The target was a PIN domain protein from Bacteroidota, with this sequence: MDKSYLLDTYALLCFLNGDEHLSSKARKAIADPQNRCFNSIASLWEIAVKIKIGKLGLQFDLQELSTHLAKNNIELLPIAFEHILETMDLEDQHRDPFDWIIIAQAKYEKLVIISKDGNFHKYQSIKLLW

The starting binder was a nanobody, numbered sequentially rather than by an antibody scheme: QLQLVESGGGLVQAGGSLRLSCTASGRVNVVGWFRQGPGKEREFVASINWNGDHIYYADSVKGRFTISRDNAKNTLYLQMNSLKSEDTAVYYCAKLGLFFAYNSSGDELGASVWGKGTRVTVSS

The predicted pose of the binder on its target:
């Protein structure tokens, strides 16, 4: 049974923004204190890259993000070597290394991914919530 | 309900200046300007947070436009200098989230509560 969730980058941003695009199912899952919710360090890296190349705006200092995660009971999931190895076994469905790490972590750690991204449906061994 | 109202648009010659205003009915922590030219998709122009310490500009307007705000008046400003014909557009203000994508429309992530717009026409 699915006990724990991993937010993709978009789901995290929607949640922190209070954005209506986050589905009611996803919002309830993240807000429920009985659930464990994770955010990958890869999502933080993706956010940092997008800010650096001018594609994403952030209206607080990035180092404050850990405080926002903690306030919302979202645990930061570091990348283990096993997660990297798991990326090598993924189906070659799309070419986004940030997504590959998120999928690999969810697969290895047996997490349900909270994501709207249609590319994630192409992977057989993961569960999605939106 | 929060409302945003733009003003200050008009006709101006190329090389000229114009200042747009956006007045909010209440506090807006992050707010920005977007524009939609004839036959084009709406695009990001500039944004500013409450304290004014996180300001962003689209590459096409950097060095020519300046965003500012007066929090006591709940008013956002866009000073537009060195105007070009490609700056002709309807200019909109919008509430932004803590994160927003700089892609063309603002409706994918972070933008909400749109004003009705103010038209700017730059003549040659």
């Amino acid at each position: 049974m699915d006990k724990s969730y991993l937010l993709d980058t978009y789901a995290l941003l929607c949640f922190l923004n209070g954005d209506e695009h986050l589905s009611s199912k996803a919002r309830k899952a993240i807000a429920d204190p009985q659930n464990r919710c994770f955010n990958s360090i890869a999502s933080l890296w993706e956010i940092a890259v997008k800010i650096k190349i001018g594609k994403l705006g952030l209206q607080f200092d990035l180092q404050e993000l850990s405080t926002h995660l903690a306030k919302n009971n979202i645990e930061l999931l570091p990348i283990a070597f096993e997660h990297i190895l798991e990326t090598m076994d993924l189906e070659d469905q799309h070419r986004d290394p940030f997504d590959w790490i998120i999928i690999a972590q969810a697969k290895y750690e047996k997490l349900v991914i909270i994501s709207k991204d249609g590319n994630f449906h192409k992977y057989q061994s993961i569960k999605l919530l939106w | 309900q929060l409302q945003l109202v733009e003003s200050g648009g008009g006709l101006v010659q190329a090389g000229g200046s114009l200042r747009l205003s956006c007045t909010a009915s209440g506090r807006v922590n992050v707010v920005g300007w977007f524009r939609q030219g004839p036959g084009k998709e709406r695009e990001f122009v500039a944004s500013i947070n409450w304290n004014g310490d996180h300001i962003y500009y689209a590459d096409s307007v950097k060095g020519r436009f300046t965003i500012s705000r007066d929090n006591a008046k709940n008013t956002l400003y866009l000073q537009m200098n060195s105007l070009k014909s490609e700056d002709t557009a309807v200019y909109y203000c919008a509430k932004l989230g803590l994160f927003f994508a700089y892609n063309s429309s603002g409706d994918e992530l972070g933008a909400s509560v749109w004003g009705k717009g103010t038209r700017v026409t730059v003549s040659s």

Nothing here was tested experimentally; the structures and outcomes are all computed predictions.

The first variant was Phe99Val. The binder's Phe99 sat among target Leu13, Leu16, Asn17, Leu56, Leu58 and Phe60, its backbone hydrogen-bonded to Asn17. Carrying Phe99Val, the binder was predicted to bind much like the starting design, which remained the current lead. Valine kept the backbone bond and still reached Leu13, Leu56 and Leu58, although the bond from binder Gly110 to target Asp19 disappeared. A smaller hydrophobic side chain apparently covered enough of this leucine-rich pocket.

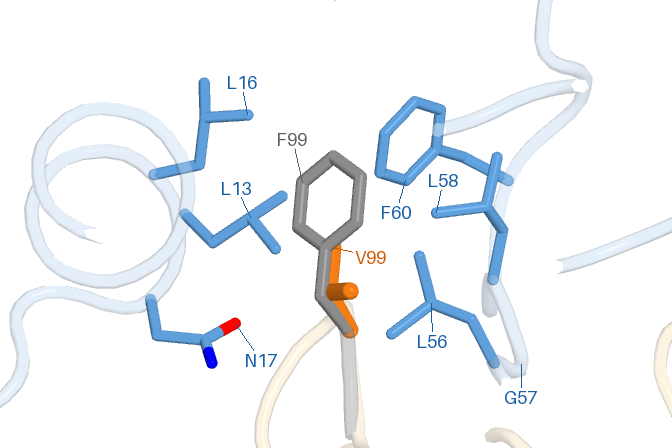
Phe99Val, with the old side chain in gray, the new one in orange, and target residues including Leu13, Leu56 and Leu58 in blue. Here and below, any dashes link polar atoms that lie close in one sampled model; the text follows the consensus of the predictions, so the two can differ.

Next came Val30Leu, at a binder valine that rested against Gln59 in a target loop. With this change, predicted binding went down. The variant could not be placed on the target with confidence, so I could only suspect that the longer side chain lacked room beside Gln59.

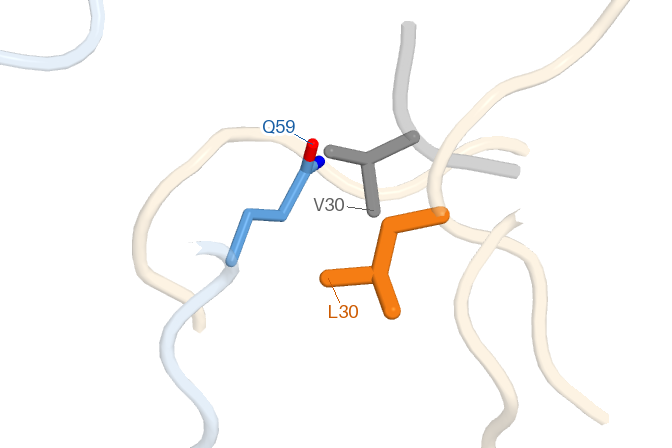
Val30Leu beside target Gln59.

His54Ser replaced a binder histidine that lay against target Gln59 and Phe60 and hydrogen-bonded to Asp61 and the backbone of Leu58. There was reason to expect weaker binding from this variant. No reliable arrangement of the complex emerged, but serine was probably too short to reproduce the ring's combination of packing and polar contacts.

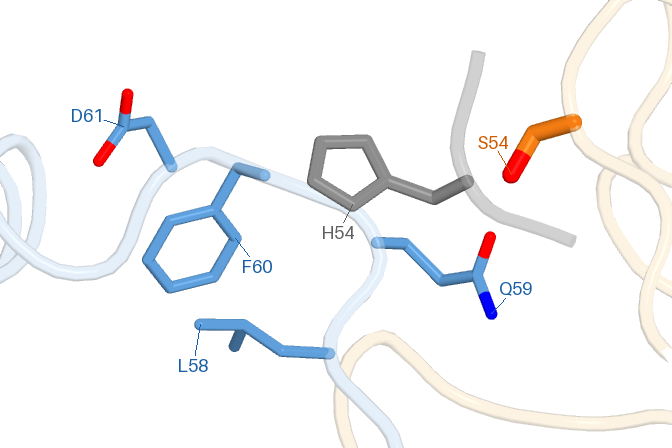
His54Ser with target Leu58, Gln59, Phe60 and Asp61.

Leu109Arg altered a binder leucine that touched Tyr10 and Leu13 on a target helix. Under this change, the computed affinity moved downward. The new contacts were uncertain. Arginine would have brought a charge to an aromatic and aliphatic surface, which presumably offered little in return for stripping away its water.

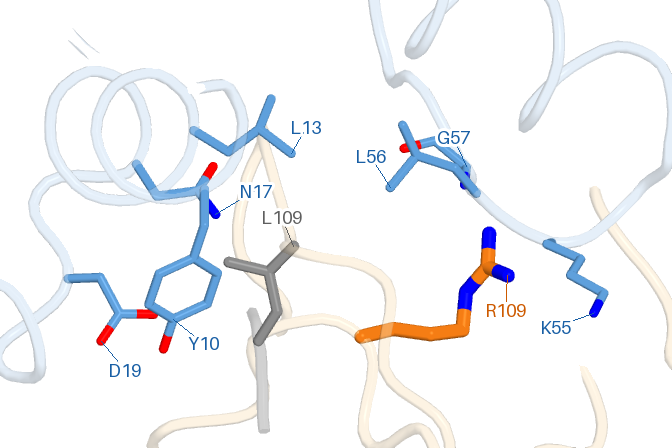
Leu109Arg, superimposed on the earlier design's pose, near target Tyr10, Leu13 and Asp19.

Leu109His put a ring in place of the same leucine, beside target Tyr10 and Leu13. Per the model, binding fell relative to the current lead. Again the binder's placement was unresolved. Since histidine and arginine differ in shape but are both polar, the simplest reading was that this patch preferred a nonpolar partner.

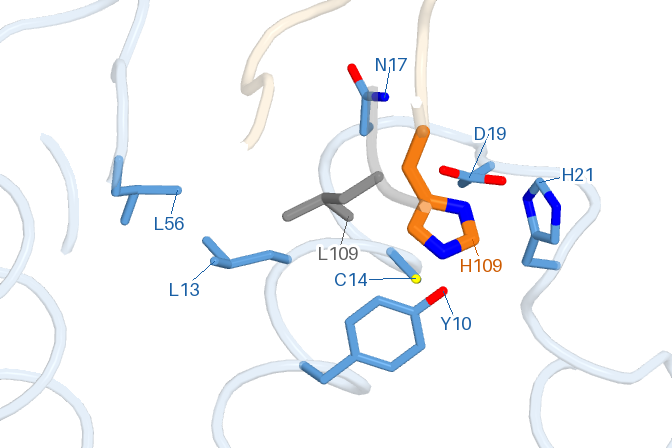
Leu109His with target Tyr10, Leu13 and Cys14.

Phe100Ser changed a binder residue that lay across target Gly57 and Gln59 and shared a main-chain hydrogen bond with Gly57. Carrying serine there, the binder was predicted to bind far worse than the current lead, and its position on the target became uncertain. Serine can make the same backbone bond in principle, so the likely loss was the ring, which may have shielded that bond and steadied the binder's loop against the target strand.

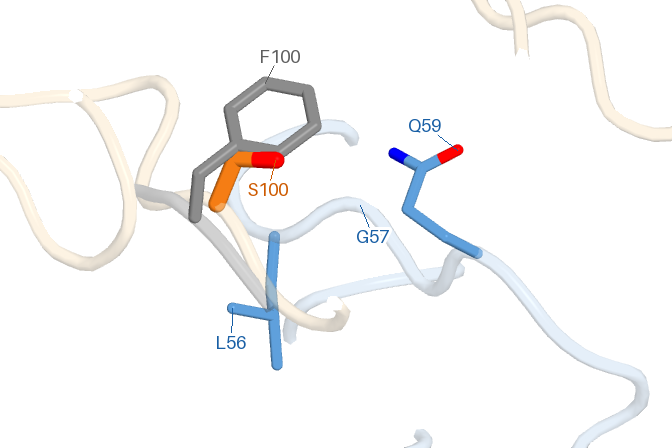
Phe100Ser alongside target Leu56, Gly57 and Gln59.

In Tyr102Leu, the original binder tyrosine contacted target Gly54, Lys55, Leu56 and Gly57, pairing backbone to backbone with Lys55. Here predicted binding went up, and the variant became the current lead. Leucine preserved all those contacts. Elsewhere, binder Phe100 reached target Leu58 and the backbone of binder Asp107 bonded to target His21, while Phe99 stopped packing against target Asn17. The more compact side chain may have let the surrounding loop settle better.

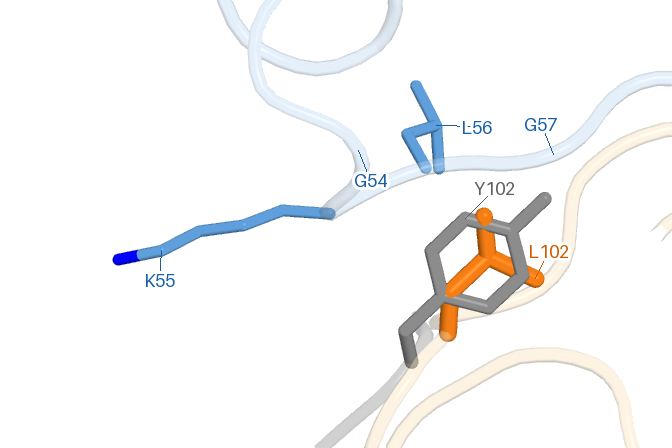
Tyr102Leu against target Gly54, Lys55, Leu56 and Gly57.

With Leu102 carried forward, Phe99Asp replaced the ring lodged among target Leu13, Leu16, Leu56, Leu58 and Phe60. The calculation gave reason to expect much weaker binding. It yielded no trustworthy geometry, but burying a carboxylate among hydrocarbon side chains is costly, which would explain why aspartate fared so differently from the similarly sized valine.

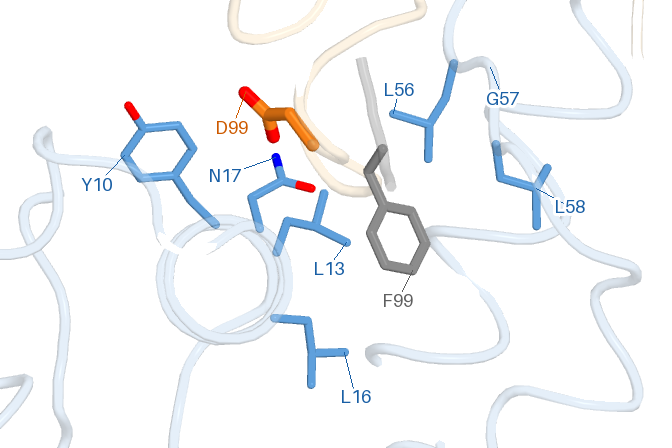
Phe99Asp, superimposed on the earlier design's pose, among target Leu13, Leu16, Leu56 and Leu58.

Asn29Leu involved a binder asparagine that only grazed target Gln59. Under this change, the modelled affinity hardly moved, and the current lead stood. Leucine found no lasting contact with the target, although binder Phe99 regained its packing against target Asn17. Position 29 seemed too peripheral for added hydrophobic surface to matter.

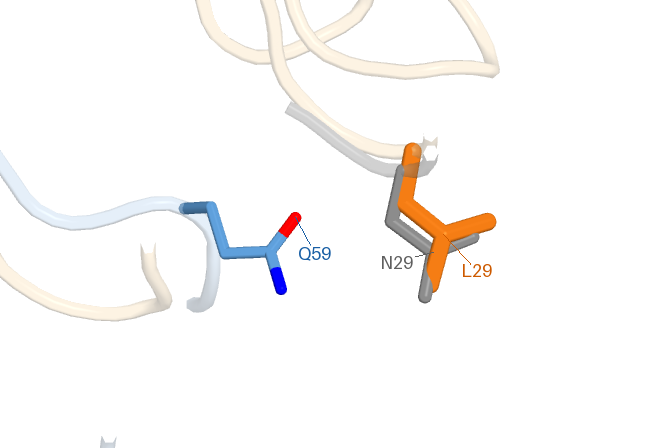
Asn29Leu near target Gln59.

Tyr56Asn exchanged a binder tyrosine that leaned on target Gly57 and hydrogen-bonded to the backbone of Leu58. According to the model, binding moved downward from the current lead. Asparagine merely brushed Leu58. It can form hydrogen bonds too, but it probably lacked the reach to meet the target strand as the tyrosine had.

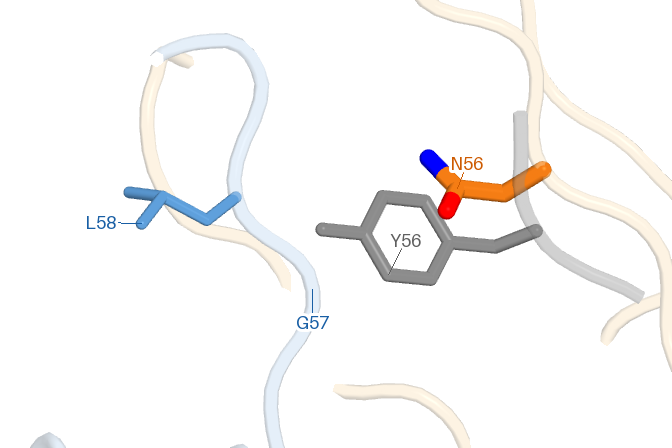
Tyr56Asn facing target Gly57 and Leu58.

Phe99Tyr added a hydroxyl to the binder ring surrounded by the target's leucines and Phe60. Carrying it, the binder was expected to bind worse than the current lead. Tyrosine stayed in the pocket and kept the backbone bond to target Asn17, picking up packing with Asn17 and Leu65 but losing Leu56. I inferred that the hydroxyl was awkward to accommodate in such nonpolar surroundings.

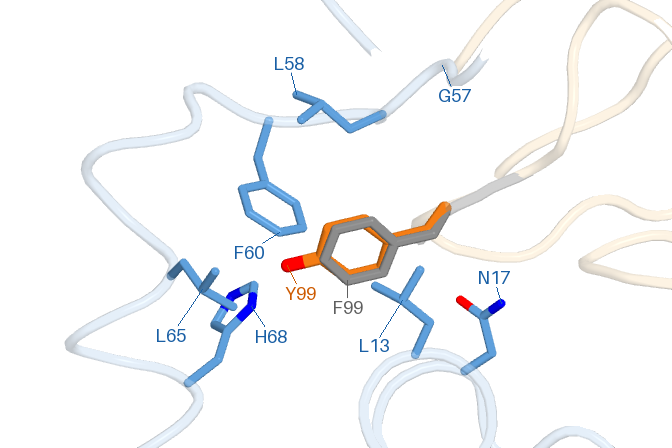
Phe99Tyr among target Leu13, Asn17, Leu58, Phe60 and Leu65.

Ala101Glu changed a binder alanine in glancing contact with target Lys55 and Leu56. Predicted binding went up, making this variant, with both Glu101 and Leu102, the current lead. The glutamate only skimmed Lys55, so direct contacts did not explain the gain. A longer-range attraction to the lysine was plausible, but no salt bridge appeared.

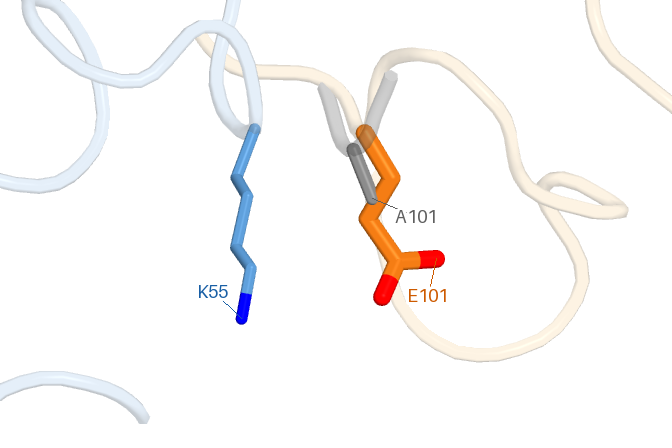
Ala101Glu beside target Lys55.

His54Gly removed the binder side chain that now packed against target Gln59, Phe60 and Asp61 and hydrogen-bonded to Asp61. There was reason to expect this to make binding far weaker. Glycine held no stable contact with the target. Together with the serine result, this suggested that the histidine was an anchor on that target loop for which small residues could not substitute.

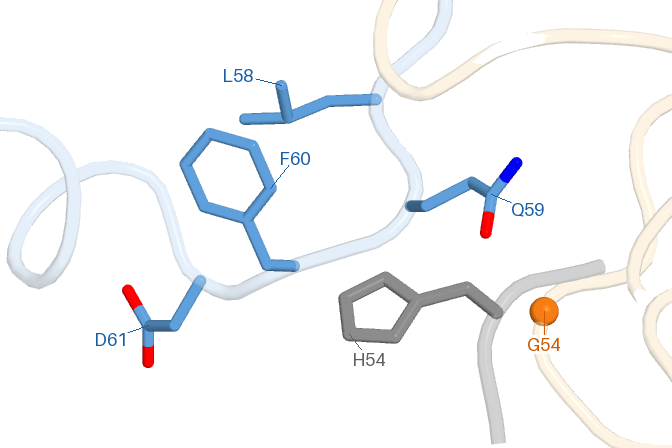
His54Gly with target Leu58, Gln59, Phe60 and Asp61.

Val30Gly took away the binder side chain resting on target Gln59. Under this change, the predicted affinity moved sharply upward, and Gly30 joined Glu101 and Leu102 in the current lead. Glycine itself scarcely met Gln59, but binder Asn49 now packed against that glutamine and the backbone of binder Gly97 hydrogen-bonded to it. Removing the valine probably let Gln59 settle into the binder, a reading consistent with the poorer result for the bulkier leucine.

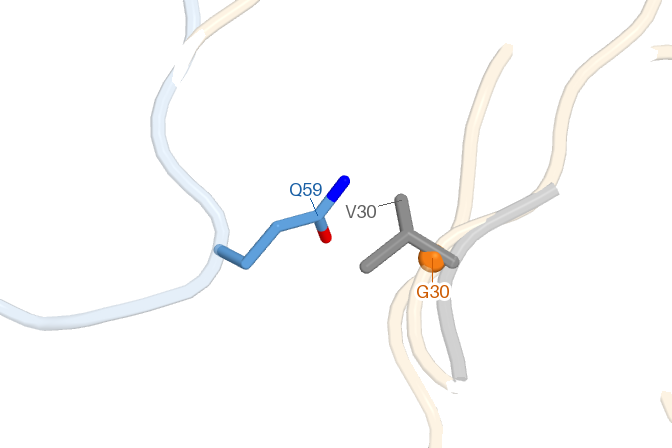
Val30Gly next to target Gln59.

Phe99Gln put an amide where the binder's ring met target Leu13, Leu16, Leu56, Leu58 and Phe60. Per the model, binding dropped far below that of the current lead. There was no dependable structure to inspect. Glutamine is neutral, so the result suggested that the pocket disfavored polar side chains even without aspartate's charge.

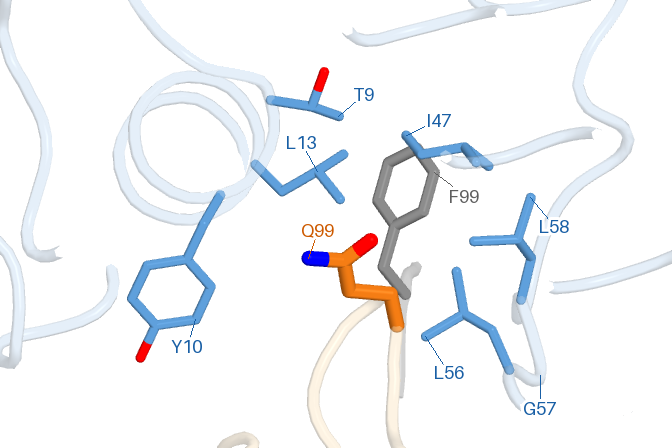
Phe99Gln with target Leu13, Ile47, Leu56 and Leu58.

Phe99Trp enlarged the ring within the same cluster of target leucines and Phe60. Carrying tryptophan, the binder was predicted to bind less well than the current lead. The indole retained phenylalanine's contacts and extended to target Asn17, Ile47 and Leu65, while binder Tyr56 gained packing against target Leu58. Touching more of the target did not help, perhaps because the larger ring strained the fit.

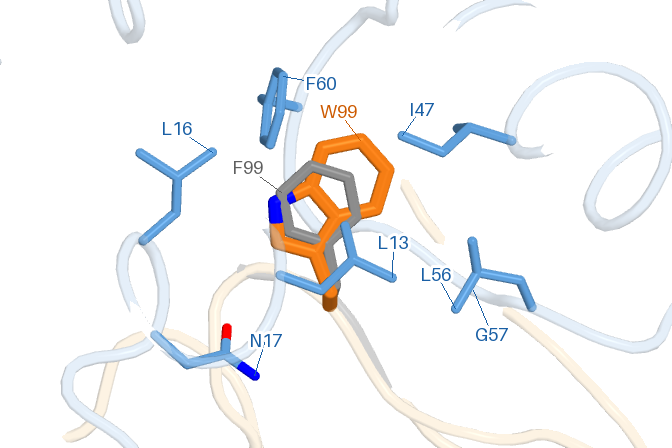
Phe99Trp among target Leu13, Leu16, Ile47, Leu56 and Phe60.

Phe99Tyr was then tried with Gly30 and Glu101 present, the phenylalanine still occupying the same leucine-lined pocket. Once more, computed binding went down. Tyrosine again traded target Leu56 for packing with Asn17 and Leu65, and this time it also hydrogen-bonded to target His68. Apparently even a polar partner did not repay the cost of fitting the hydroxyl into the pocket.

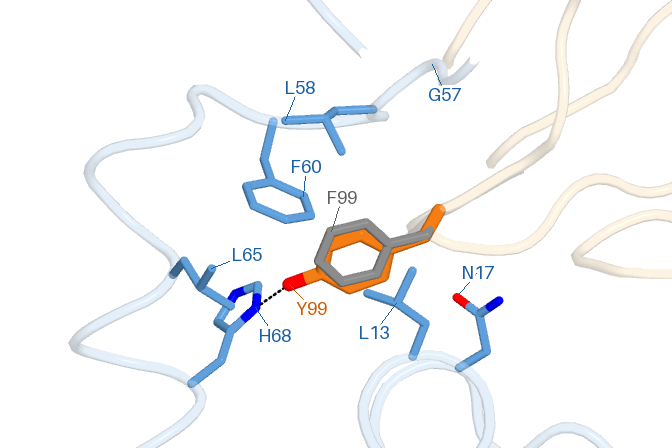
Phe99Tyr with target Leu13, Phe60, Leu65 and His68.

Gly97Ser added a side chain to the binder glycine whose backbone bonded to target Gln59. Binding was expected to be neither appreciably stronger nor weaker, and the change was not carried forward. Serine kept that bond and touched target Asn17, against which binder Phe99 also packed again. There seemed to be room for a small side chain, but little to gain from it.

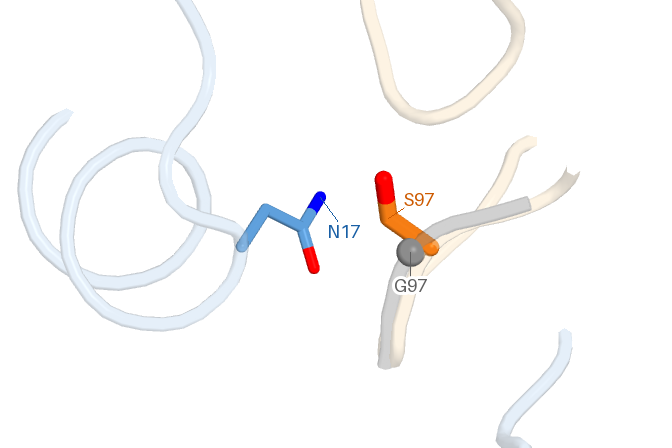
Gly97Ser beside target Asn17.

The best design overall was Val30Gly/Ala101Glu/Tyr102Leu, which had a confidently modelled interface and was predicted to bind far better than the start. Its sequence was: QLQLVESGGGLVQAGGSLRLSCTASGRVNGVGWFRQGPGKEREFVASINWNGDHIYYADSVKGRFTISRDNAKNTLYLQMNSLKSEDTAVYYCAKLGLFFELNSSGDELGASVWGKGTRVTVSS

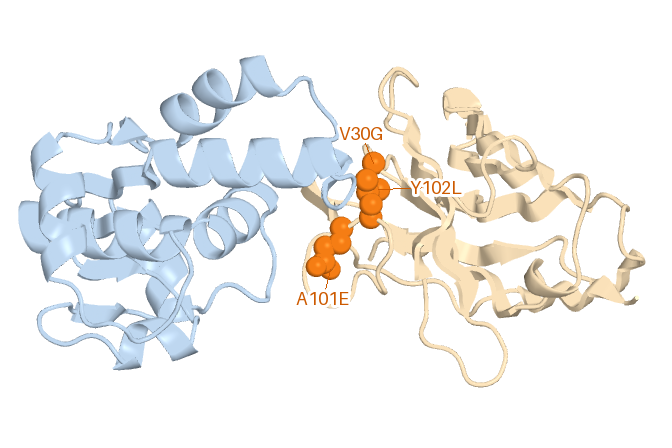
The whole final complex, with the target in pale blue, the binder in pale orange and the side chains that differ from the start as orange spheres.

Taken together, the predictions favored a binder that ran its backbone along the target from Lys55 to Gln59, hydrogen-bonding through Leu98, Phe100 and Leu102, while filling the adjacent leucine-rich pocket from position 99. That position called for a nonpolar side chain of moderate size. Phenylalanine and valine fared about equally, tyrosine and tryptophan worse, and aspartate and glutamine far worse.

Around this core, the predictions favored the binder's Phe100 ring over the target strand, leucine over tyrosine at 102, and nonpolar Leu109 against target Tyr10 and Leu13. Binder His54 and Tyr56 appeared to need their length and hydrogen-bonding groups to reach target Asp61 and Leu58, respectively. Glycine was preferred at binder position 30, probably to leave room for target Gln59, and glutamate at 101, near target Lys55, for less certain reasons. The changes tried at 29 and 97 mattered little. The things to avoid in the binder, on these predictions, were bulk at 30, polar side chains at 99 or 109, and short replacements for the rings at 54, 56 and 100.